User: What is the target, and where does the binder sit on it?

Target sequence: MRRLIDFTARSMRTDRPVPFGCAIYYEKTGKLLVQALNAVVREHDPSSHAEVKAIRLATRRLKQLSLAGYTLYTTCEPCPMCMSAALWTGLDRVVYGATIEQCNRHCRQIQISAREVANRSDMVCEVDGPLLGEECYKLFTHPNMLRAFRDWPTRRRGSRKTG

Starting binder: DFKGEVEAVKEEFYANPTPEVEAKMVALKARLEAEIDKEDDADVLTDLDFLLYEVEVLIYEAQNR

Co-folded model of the target and the binder:
């Protein structure tokens, strides 16, 4: 998780900061496979959340559909779309930092927990969190990120950039 | 080395945003992806994955200029 927080925090110094980062590790060895950031805007794809982007990169790099034996780490609790994507891959475990409730304070979230999504599936995947939740939440409250939320596609009303 | 190449193409883009510079970005992305596929070190992978993110942002900017 700490490596992912630092990776995601690097974006705070860019013109397009994002607080959503995802990493995938081989659980048995702890080997890092991929780290990715939210790609919704740059890919013109509302489904390209950090988790979906990381999964696509992971399966491409492995040249396989399955992520069995892998653990996914994410800075924010995966939305229902992302948790469903994780389930389809056969990931052993999902570990999240900040909660959907915390992230919903800054941008709109589908308020269905990752555990609820996982519990309604026969595909077994452990959901653990919060892990380093306050440190992950600092990504959302970084001054450059607060400024960037004014133009976020799913921003909260009243967070519009002031001219 | 890749860090230097990303910085150079970024400077070239902001100085003169041409289709030729966009083609350099696309080629650089493909080379980054190939290097990532060979790399096992977590610190090097972290740097390469961030450079990939930066190049993807540059390609987006070139396509929406």
């Amino acid at each position: 998780m700490r490596r992912l927080i630092d990776f995601t925090a690097r974006s705070m110094r860019t013109d397009r900061p994002v607080p959503f980062g995802c990493a995938i590790y081989y659980e048995k060895t702890g080997k890092l496979l991929v780290q990715a950031l939210n790609a919704v805007v740059r890919e013109h794809d509302p489904s390209s959340h950090a988790e979906v982007k990381a999964i696509r990169l992971a399966t491409r790099r492995l040249k396989q559909l399955s992520l069995a034996g892998y653990t996914l780490y994410t800075t924010c609790e995966p939305c229902p779309m992302c948790m469903s994507a994780a389930l389809w891959t056969g990931l052993d475990r999902v570990v999240y930092g900040a909660t959907i409730e915390q992230c919903n304070r800054h941008c709109r979230q589908i308020q269905i927990s990752a555990r609820e999504v996982a519990n309604r599936s026969d595909m077994v995947c452990e959901v653990d969190g919060p892990l380093l939740g306050e440190e992950c939440y600092k990504l959302f409250t970084h001054p450059n990120m607060l400024r960037a939320f004014r133009d976020w596609p799913t921003r909260r009303r009243g967070s519009r950039k002031t001219g | 080395d890749f860090k230097g190449e990303v910085e150079a193409v970024k400077e070239e883009f902001y100085a003169n945003p041409t289709p030729e510079v966009e083609a350099k970005m696309v080629a650089l992305k493909a080379r980054l992806e190939a290097e990532i596929d060979k790399e096992d070190d977590a610190d090097v992978l972290t740097d390469l994955d961030f450079l990939l993110y930066e190049v993807e942002v540059l390609i987006y900017e070139a396509q929406n200029r």

Advisor: The target is a bacterial protein containing a CMP/dCMP-type deaminase domain. The site spans helices, strand residues and loops, mixing hydrophobic side chains with many arginines and lysines. The 65-residue minibinder meets it mainly through helix 3, with help from helix 2 and the connecting loop. All structures here are computed, and each outcome comes from comparing how predicted interfaces score, not from measurement.

User: With the starting binder as the parent, what does p.Ile36Met/p.Asp37Glu do?

Advisor: It is predicted to impair binding severely. In the parent's helix 2, Ile36 rests against target Arg61, while Asp37 only grazes it. Both replacements are longer and more flexible, but the mutant has no reliable placement on the target, so its contacts cannot explain the loss.

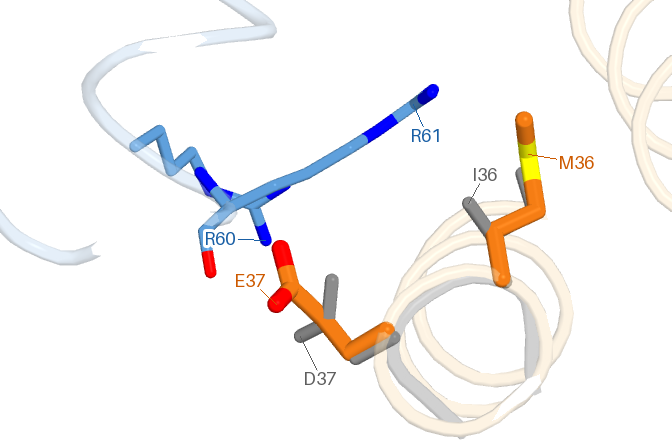
Mutations p.Ile36Met/p.Asp37Glu are overlaid on the parent's pose, with old side chains gray, new ones orange, and target Arg60 and Arg61 blue. Each close-up shows one of several predicted models, with close polar atoms joined by dashes; the text counts only contacts that most of the models share.

User: What about p.Ile36Asn/p.Glu56Lys?

Advisor: Predicted binding is greatly reduced. Binder Glu56 forms salt bridges with target Arg42 and Lys53, although target Glu43 is also close. Lysine would face two positive partners, and asparagine makes binder position 36 polar. Either could hurt, and no dependable pose emerges to separate them.

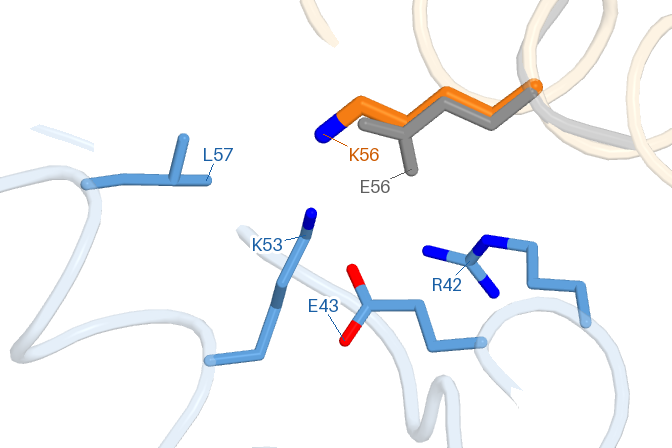
Mutation p.Glu56Lys is overlaid on the parent's pose near target Arg42, Glu43 and Lys53.

User: And p.Leu52Ile/p.Tyr60Ile?

Advisor: This mutant is far inferior by the score. In helix 3, binder Leu52 has no lasting target contact, whereas Tyr60 lies against target Arg16, Val41, Arg42 and His44. A short, branched isoleucine probably cannot cover that patch as a ring does, though the mutant's position is uncertain.

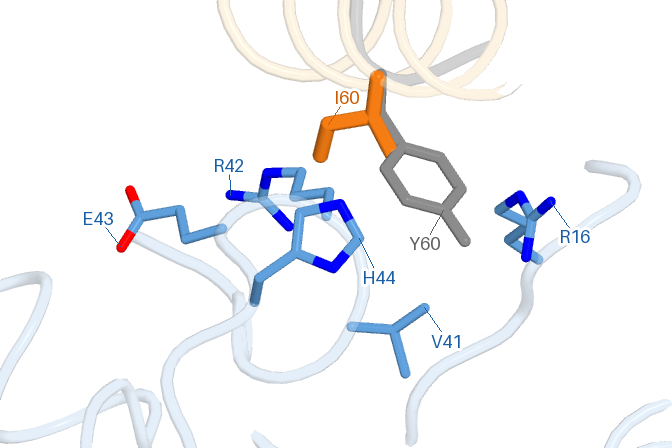
Mutation p.Tyr60Ile is superimposed on the parent's pose beside target Arg16, Val41, Arg42 and His44.

User: How does p.Asp49Gly/p.Glu56Lys fare?

Advisor: It is predicted to be highly damaging, with no trustworthy pose. Binder Asp49 touches target Phe7 and Gln35 and hydrogen bonds to the latter's backbone. Glycine removes the side chain and may loosen helix 3, while the charge reversal at binder position 56 is again suspect.

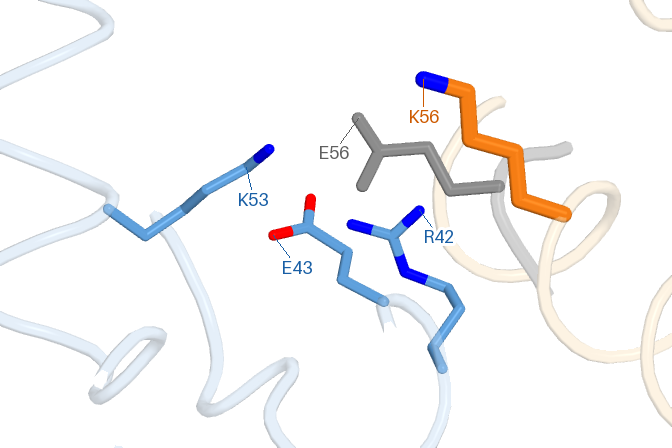
Mutation p.Glu56Lys is shown with target Arg42, Glu43 and Lys53.

User: What happens with p.Tyr14Lys/p.Tyr53Phe/p.Glu61Asp?

Advisor: Together they are predicted to weaken binding sharply. Binder Tyr53 nestles against target Ser11, Leu37 and Arg42 and hydrogen bonds to the backbone of target Arg16. Binder Glu61 pairs with that arginine, while Tyr14, in helix 1, makes no persistent contact. The mutant cannot be placed reliably, and the cause is unclear.

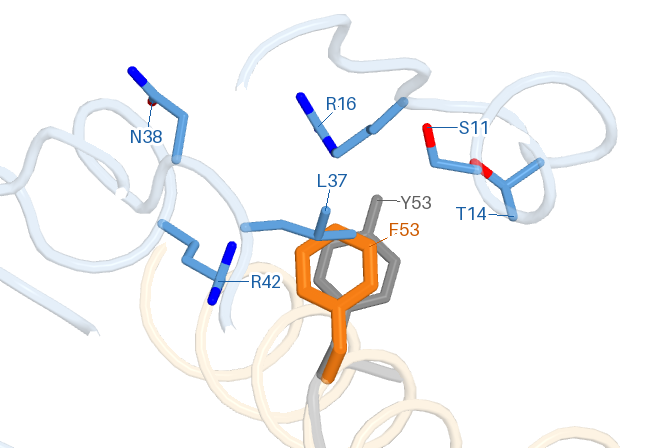
Mutation p.Tyr53Phe is laid onto the parent's pose among target Ser11, Arg16, Leu37 and Arg42.

User: And p.Ala42Met/p.Asp49Ala/p.Tyr53Phe/p.Glu56Lys?

Advisor: Predicted binding is strongly reduced. Binder Ala42, early in helix 3, touches target Leu32 and makes a backbone hydrogen bond to target Arg3. Methionine might crowd that spot, but with the Glu56 salt bridges also removed and no settled pose, no single mutation can be blamed.

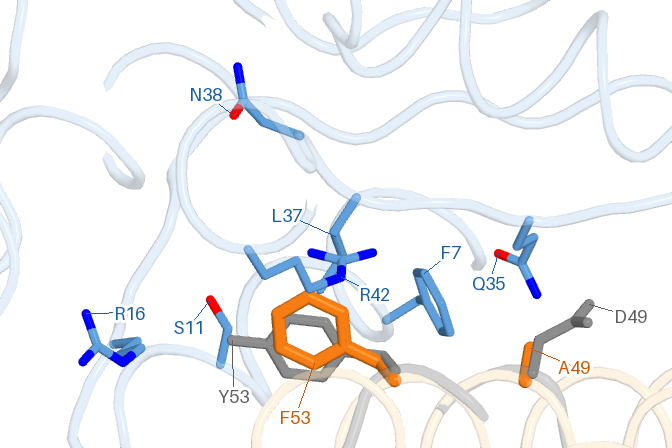
Mutations p.Asp49Ala/p.Tyr53Phe are overlaid on the parent's pose near target Phe7, Gln35, Leu37 and Arg42.

User: What does p.Asp37Trp/p.Phe50Tyr do?

Advisor: The pair is predicted to impair binding greatly. Binder Phe50 sits against target Phe7, Arg10 and Ser11, where an added hydroxyl may lack room or a partner. Tryptophan also puts bulk in place of an acid near target Arg61. With the pose unresolved, both explanations are inferences.

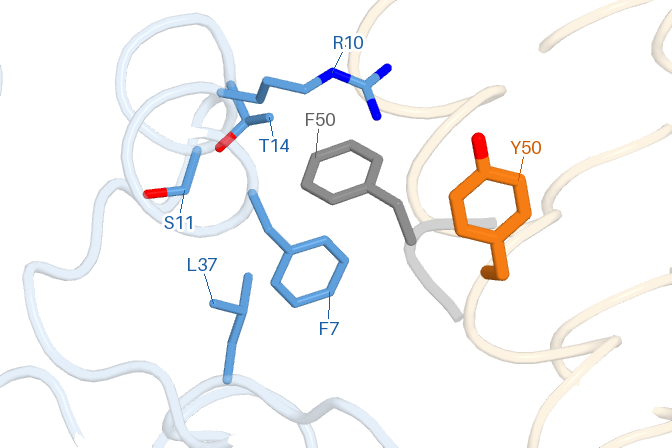
Mutation p.Phe50Tyr appears with target Phe7, Arg10 and Ser11.

User: How about p.Asp47Glu/p.Phe50Tyr?

Advisor: By the score, it is far inferior to the parent. Binder Asp47 forms a salt bridge with target Arg10, which also touches binder Phe50. Glutamate keeps the charge but reaches farther, so both mutations could disturb the fit around one arginine. No credible pose is available to check this.

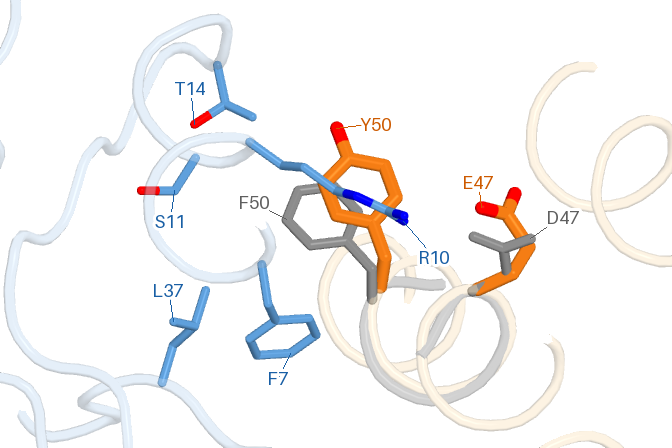
Mutations p.Asp47Glu/p.Phe50Tyr are superimposed on the parent's pose beside target Phe7, Arg10 and Ser11.

User: What comes of p.Thr46Ser/p.Asp49Glu/p.Tyr53Phe?

Advisor: The combination is predicted to be very damaging. Binder Thr46 hydrogen bonds to target Arg3 and Gln35 and leans on target Phe7. Serine keeps the hydroxyl but drops a methyl group that may aid packing. Each mutation looks conservative, yet together they leave no convincing binding arrangement.

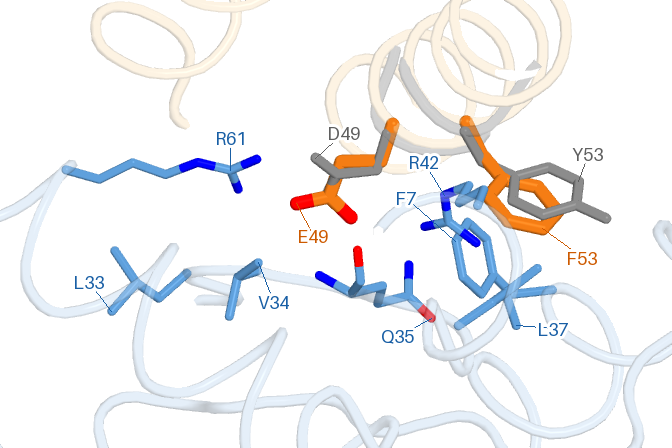
Mutations p.Asp49Glu/p.Tyr53Phe are laid onto the parent's pose near target Phe7, Gln35 and Leu37.

User: And p.Ile36Val/p.Glu56Pro?

Advisor: It is predicted to weaken binding drastically. Proline cannot form the salt bridges to target Arg42 and Lys53, and it tends to break helices. Valine also offers less surface to target Arg61. Proline seems the likelier cause, though the mutant's contacts are unknown.

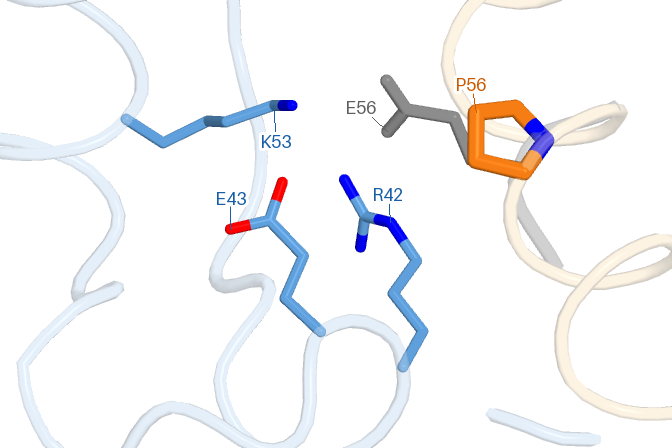
Mutation p.Glu56Pro is overlaid on the parent's pose beside target Arg42, Glu43 and Lys53.

User: What about p.Asp40Ala/p.Asp49Glu/p.Leu52Ile/p.Tyr60Val?

Advisor: Predicted binding is much reduced, and the placement is unreliable. Binder Asp40, in the loop, touches target Lys31 and forms a salt bridge with it. Alanine removes that charge, while valine removes the ring at binder position 60, so the interface may lose support at both ends.

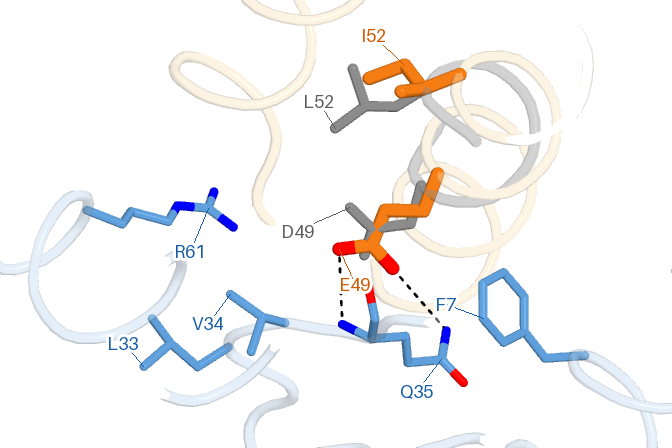
Mutations p.Asp49Glu/p.Leu52Ile are shown with target Phe7, Gln35 and Arg61.

User: How does p.Leu45Met/p.Asn64Ser compare?

Advisor: It is markedly inferior by the score. Binder Leu45 makes a hydrophobic contact with target Leu32, and binder Asn64 just brushes target His44. Methionine may fit less snugly, but without a dependable pose these modest contacts do not explain so large a drop.

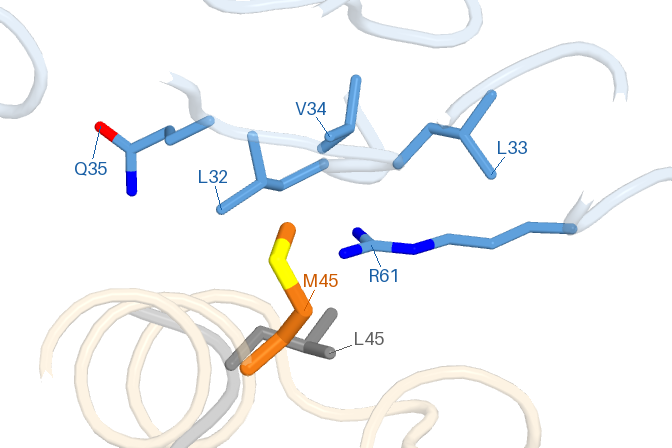
Mutation p.Leu45Met is superimposed on the parent's pose near target Leu32, Leu33 and Arg61.

User: And p.Asp43Trp/p.Asp47Glu/p.Asp49Lys?

Advisor: These are predicted to impair binding severely. Tryptophan removes the salt bridge from binder Asp43 to target Arg3, glutamate lengthens the partner of target Arg10, and lysine brings positive charge toward an already basic surface. Poorer charge matching is plausible, although no clear pose results.

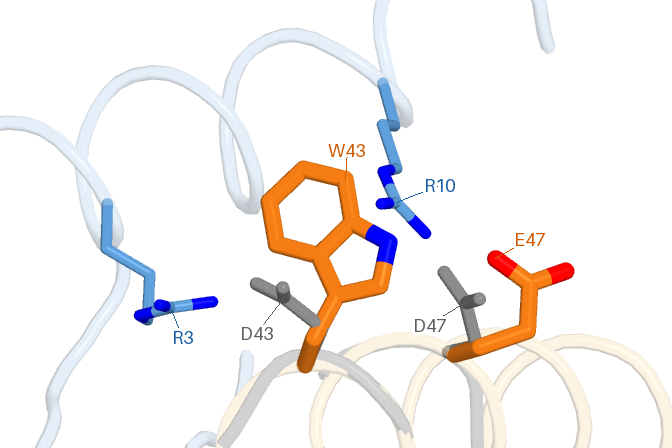
Mutations p.Asp43Trp/p.Asp47Glu are laid onto the parent's pose beside target Arg3 and Arg10.

User: What does p.Asp49Glu/p.Tyr53Phe do as a pair?

Advisor: It is predicted to be strongly damaging, even with binder Thr46 intact. Glutamate may be too long for the space by target Phe7 and Gln35, and phenylalanine cannot hydrogen bond to target Arg16. The pose is uncertain, and the two effects remain entangled.

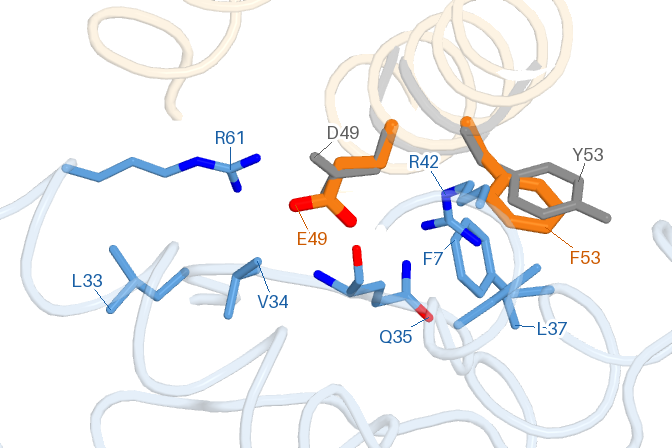
Mutations p.Asp49Glu/p.Tyr53Phe are overlaid on the parent's pose among target Phe7, Gln35, Leu37 and Arg42.

User: How about p.Asp47Glu/p.Glu56Gln/p.Tyr60Ile/p.Glu61Asp?

Advisor: Predicted binding is sharply reduced, so the starting binder remains the parent. Glutamine matches glutamate in size but offers no charge to target Arg42 and Lys53, and isoleucine removes the ring beside target Val41. Either could contribute, but the mutant has no reliable contacts to inspect.

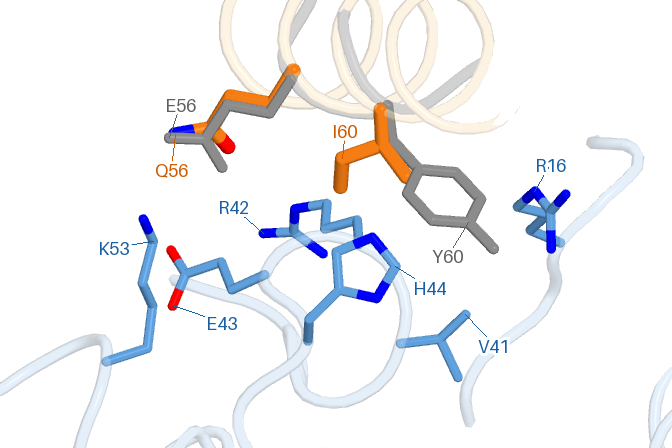
Mutations p.Glu56Gln/p.Tyr60Ile are superimposed on the parent's pose near target Val41, Arg42, His44 and Lys53.

User: What happens with p.Pro19Asp/p.Tyr53Phe/p.Val57Glu?

Advisor: This mutant is predicted to improve binding and becomes the parent. Binder Val57 simply touches target Arg16, whereas Glu57 lies against target Arg16 and Arg42 and forms salt bridges with both. Binder Phe53 loses the hydrogen bond to target Arg16 but keeps the packing with target Ser11, Leu37 and Arg42. Binder position 19 has no lasting contact either way.

An acid between two arginines is the likeliest source of the gain, though it is not tested alone. The hydroxyl at binder position 53 is evidently dispensable in this setting.

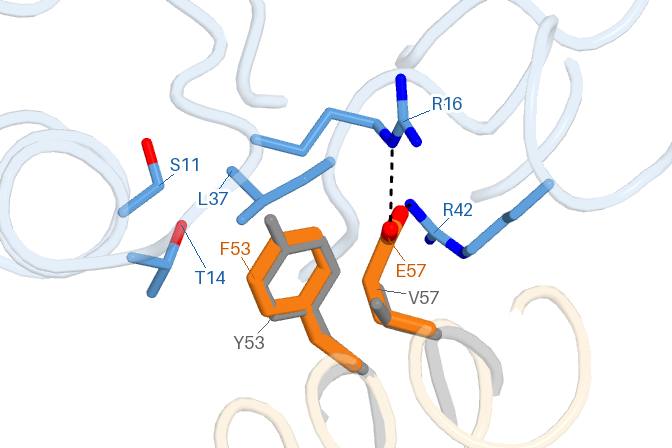
Mutations p.Tyr53Phe/p.Val57Glu appear with target Ser11, Arg16, Leu37 and Arg42.

User: And p.Tyr60His/p.Glu61Asp?

Advisor: The pair is predicted to be advantageous, and both mutations carry forward. In the current parent, binder Glu61 sits near the like charge of target Asp15; the shorter Asp61 instead forms a salt bridge with target Arg16. Binder His60 keeps a ring against target Val41 and Arg42 but loses touch with target His44. Elsewhere, binder Tyr14 gains a hydrogen bond to target Asp15, and binder Leu45 reaches target Leu33. Trading repulsion for attraction may outweigh the smaller ring.

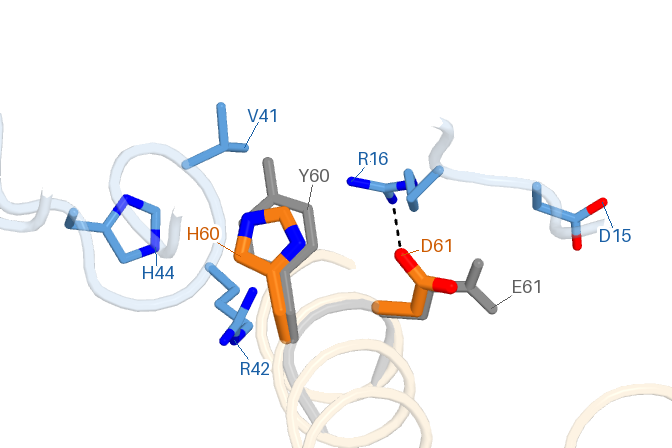
Mutations p.Tyr60His/p.Glu61Asp are shown with target Asp15, Arg16, Val41, Arg42 and His44.

User: What does p.Val9Ile/p.Tyr14Lys/p.Asp49Ser/p.His60Tyr do?

Advisor: It is predicted to strengthen binding, making this mutant the parent. Restored binder Tyr60 adds target Arg16 and His44 to the contacts histidine makes. Binder Ser49 still touches target Phe7 and Gln35, but gives up aspartate's hydrogen bond to the Gln35 backbone and its salt bridge with target Arg61. Binder Lys14 loses the bond to target Asp15, and binder position 9 stays without a stable contact.

Elsewhere, binder Glu33 gains packing and a salt bridge with target Arg60, binder Ile36 swaps packing for a backbone hydrogen bond to target Arg61, and binder Phe50 loses contact with target Thr14. The broader ring may help offset the losses, but credit cannot be assigned to one mutation.

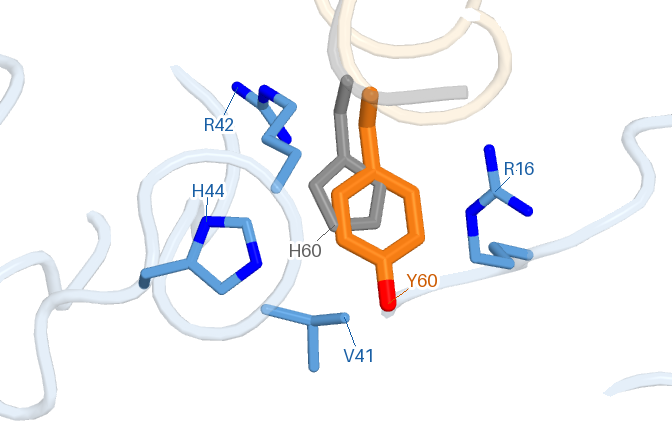
Mutation p.His60Tyr appears with target Arg16, Val41, Arg42 and His44.

User: How does p.Thr46Leu/p.Phe50Tyr/p.Tyr60Val fare?

Advisor: It is predicted to weaken binding greatly, and the parent is kept. Leucine cannot make threonine's hydrogen bonds to target Arg3 and Gln35, tyrosine adds a hydroxyl near target Phe7, and valine removes the ring at binder position 60. All are plausible causes, with no trustworthy pose to distinguish them.

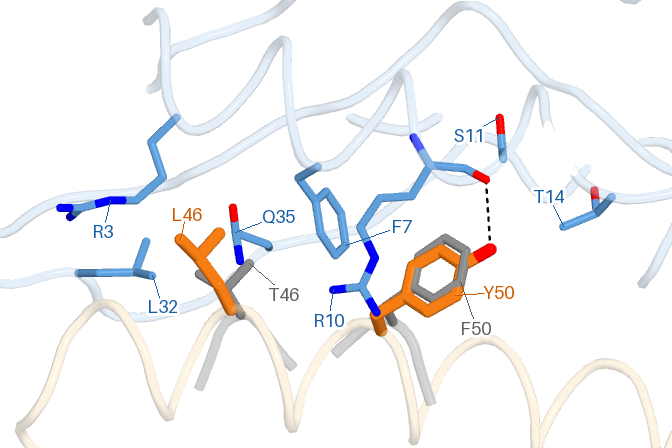
Mutations p.Thr46Leu/p.Phe50Tyr are shown with target Arg3, Phe7, Arg10 and Gln35.

User: Which design is best overall, and what does this target want?

Advisor: The best is the current parent, far superior to the start by the score and with a confidently predicted interface. It carries p.Val9Ile/p.Tyr14Lys/p.Pro19Asp/p.Asp49Ser/p.Tyr53Phe/p.Val57Glu/p.Glu61Asp.

Final binder: DFKGEVEAIKEEFKANPTDEVEAKMVALKARLEAEIDKEDDADVLTDLSFLLFEVEELIYDAQNR

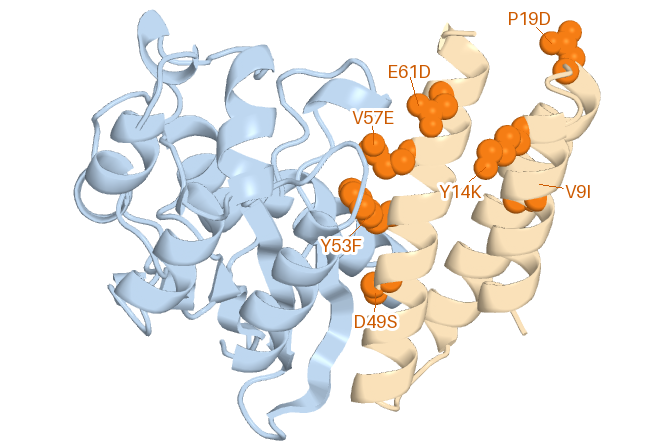
The final complex shows the target in pale blue and the binder in pale orange, with side chains that differ from the start as orange spheres.

The predictions favor an acidic helix 3 matched to the target's basic residues. Binder Asp43 and Asp47 pair with target Arg3 and Arg10, while binder Glu56, Glu57 and Asp61 engage the cluster of target Arg16, Arg42 and Lys53. Outside that helix, binder Glu33, Asp37 and Asp40 extend the charge pairing to target Arg60, Arg61 and Lys31.

Between the charges, they favor phenylalanine at binder positions 50 and 53, a ring such as tyrosine at 60, hydrogen-bonding threonine at 46, and a small polar residue at 49. Binder Ala42 and Leu45 cover target Leu32.

They argue against removing the acid at binder position 56, putting isoleucine or valine at 60, adding a hydroxyl at 50, or lengthening the side chains at 47 and 49. These warnings all come from combined mutations, so context matters: p.Tyr14Lys/p.Tyr53Phe/p.Glu61Asp is predicted to be highly damaging in the starting binder, yet all three are present in the design the predictions favor most.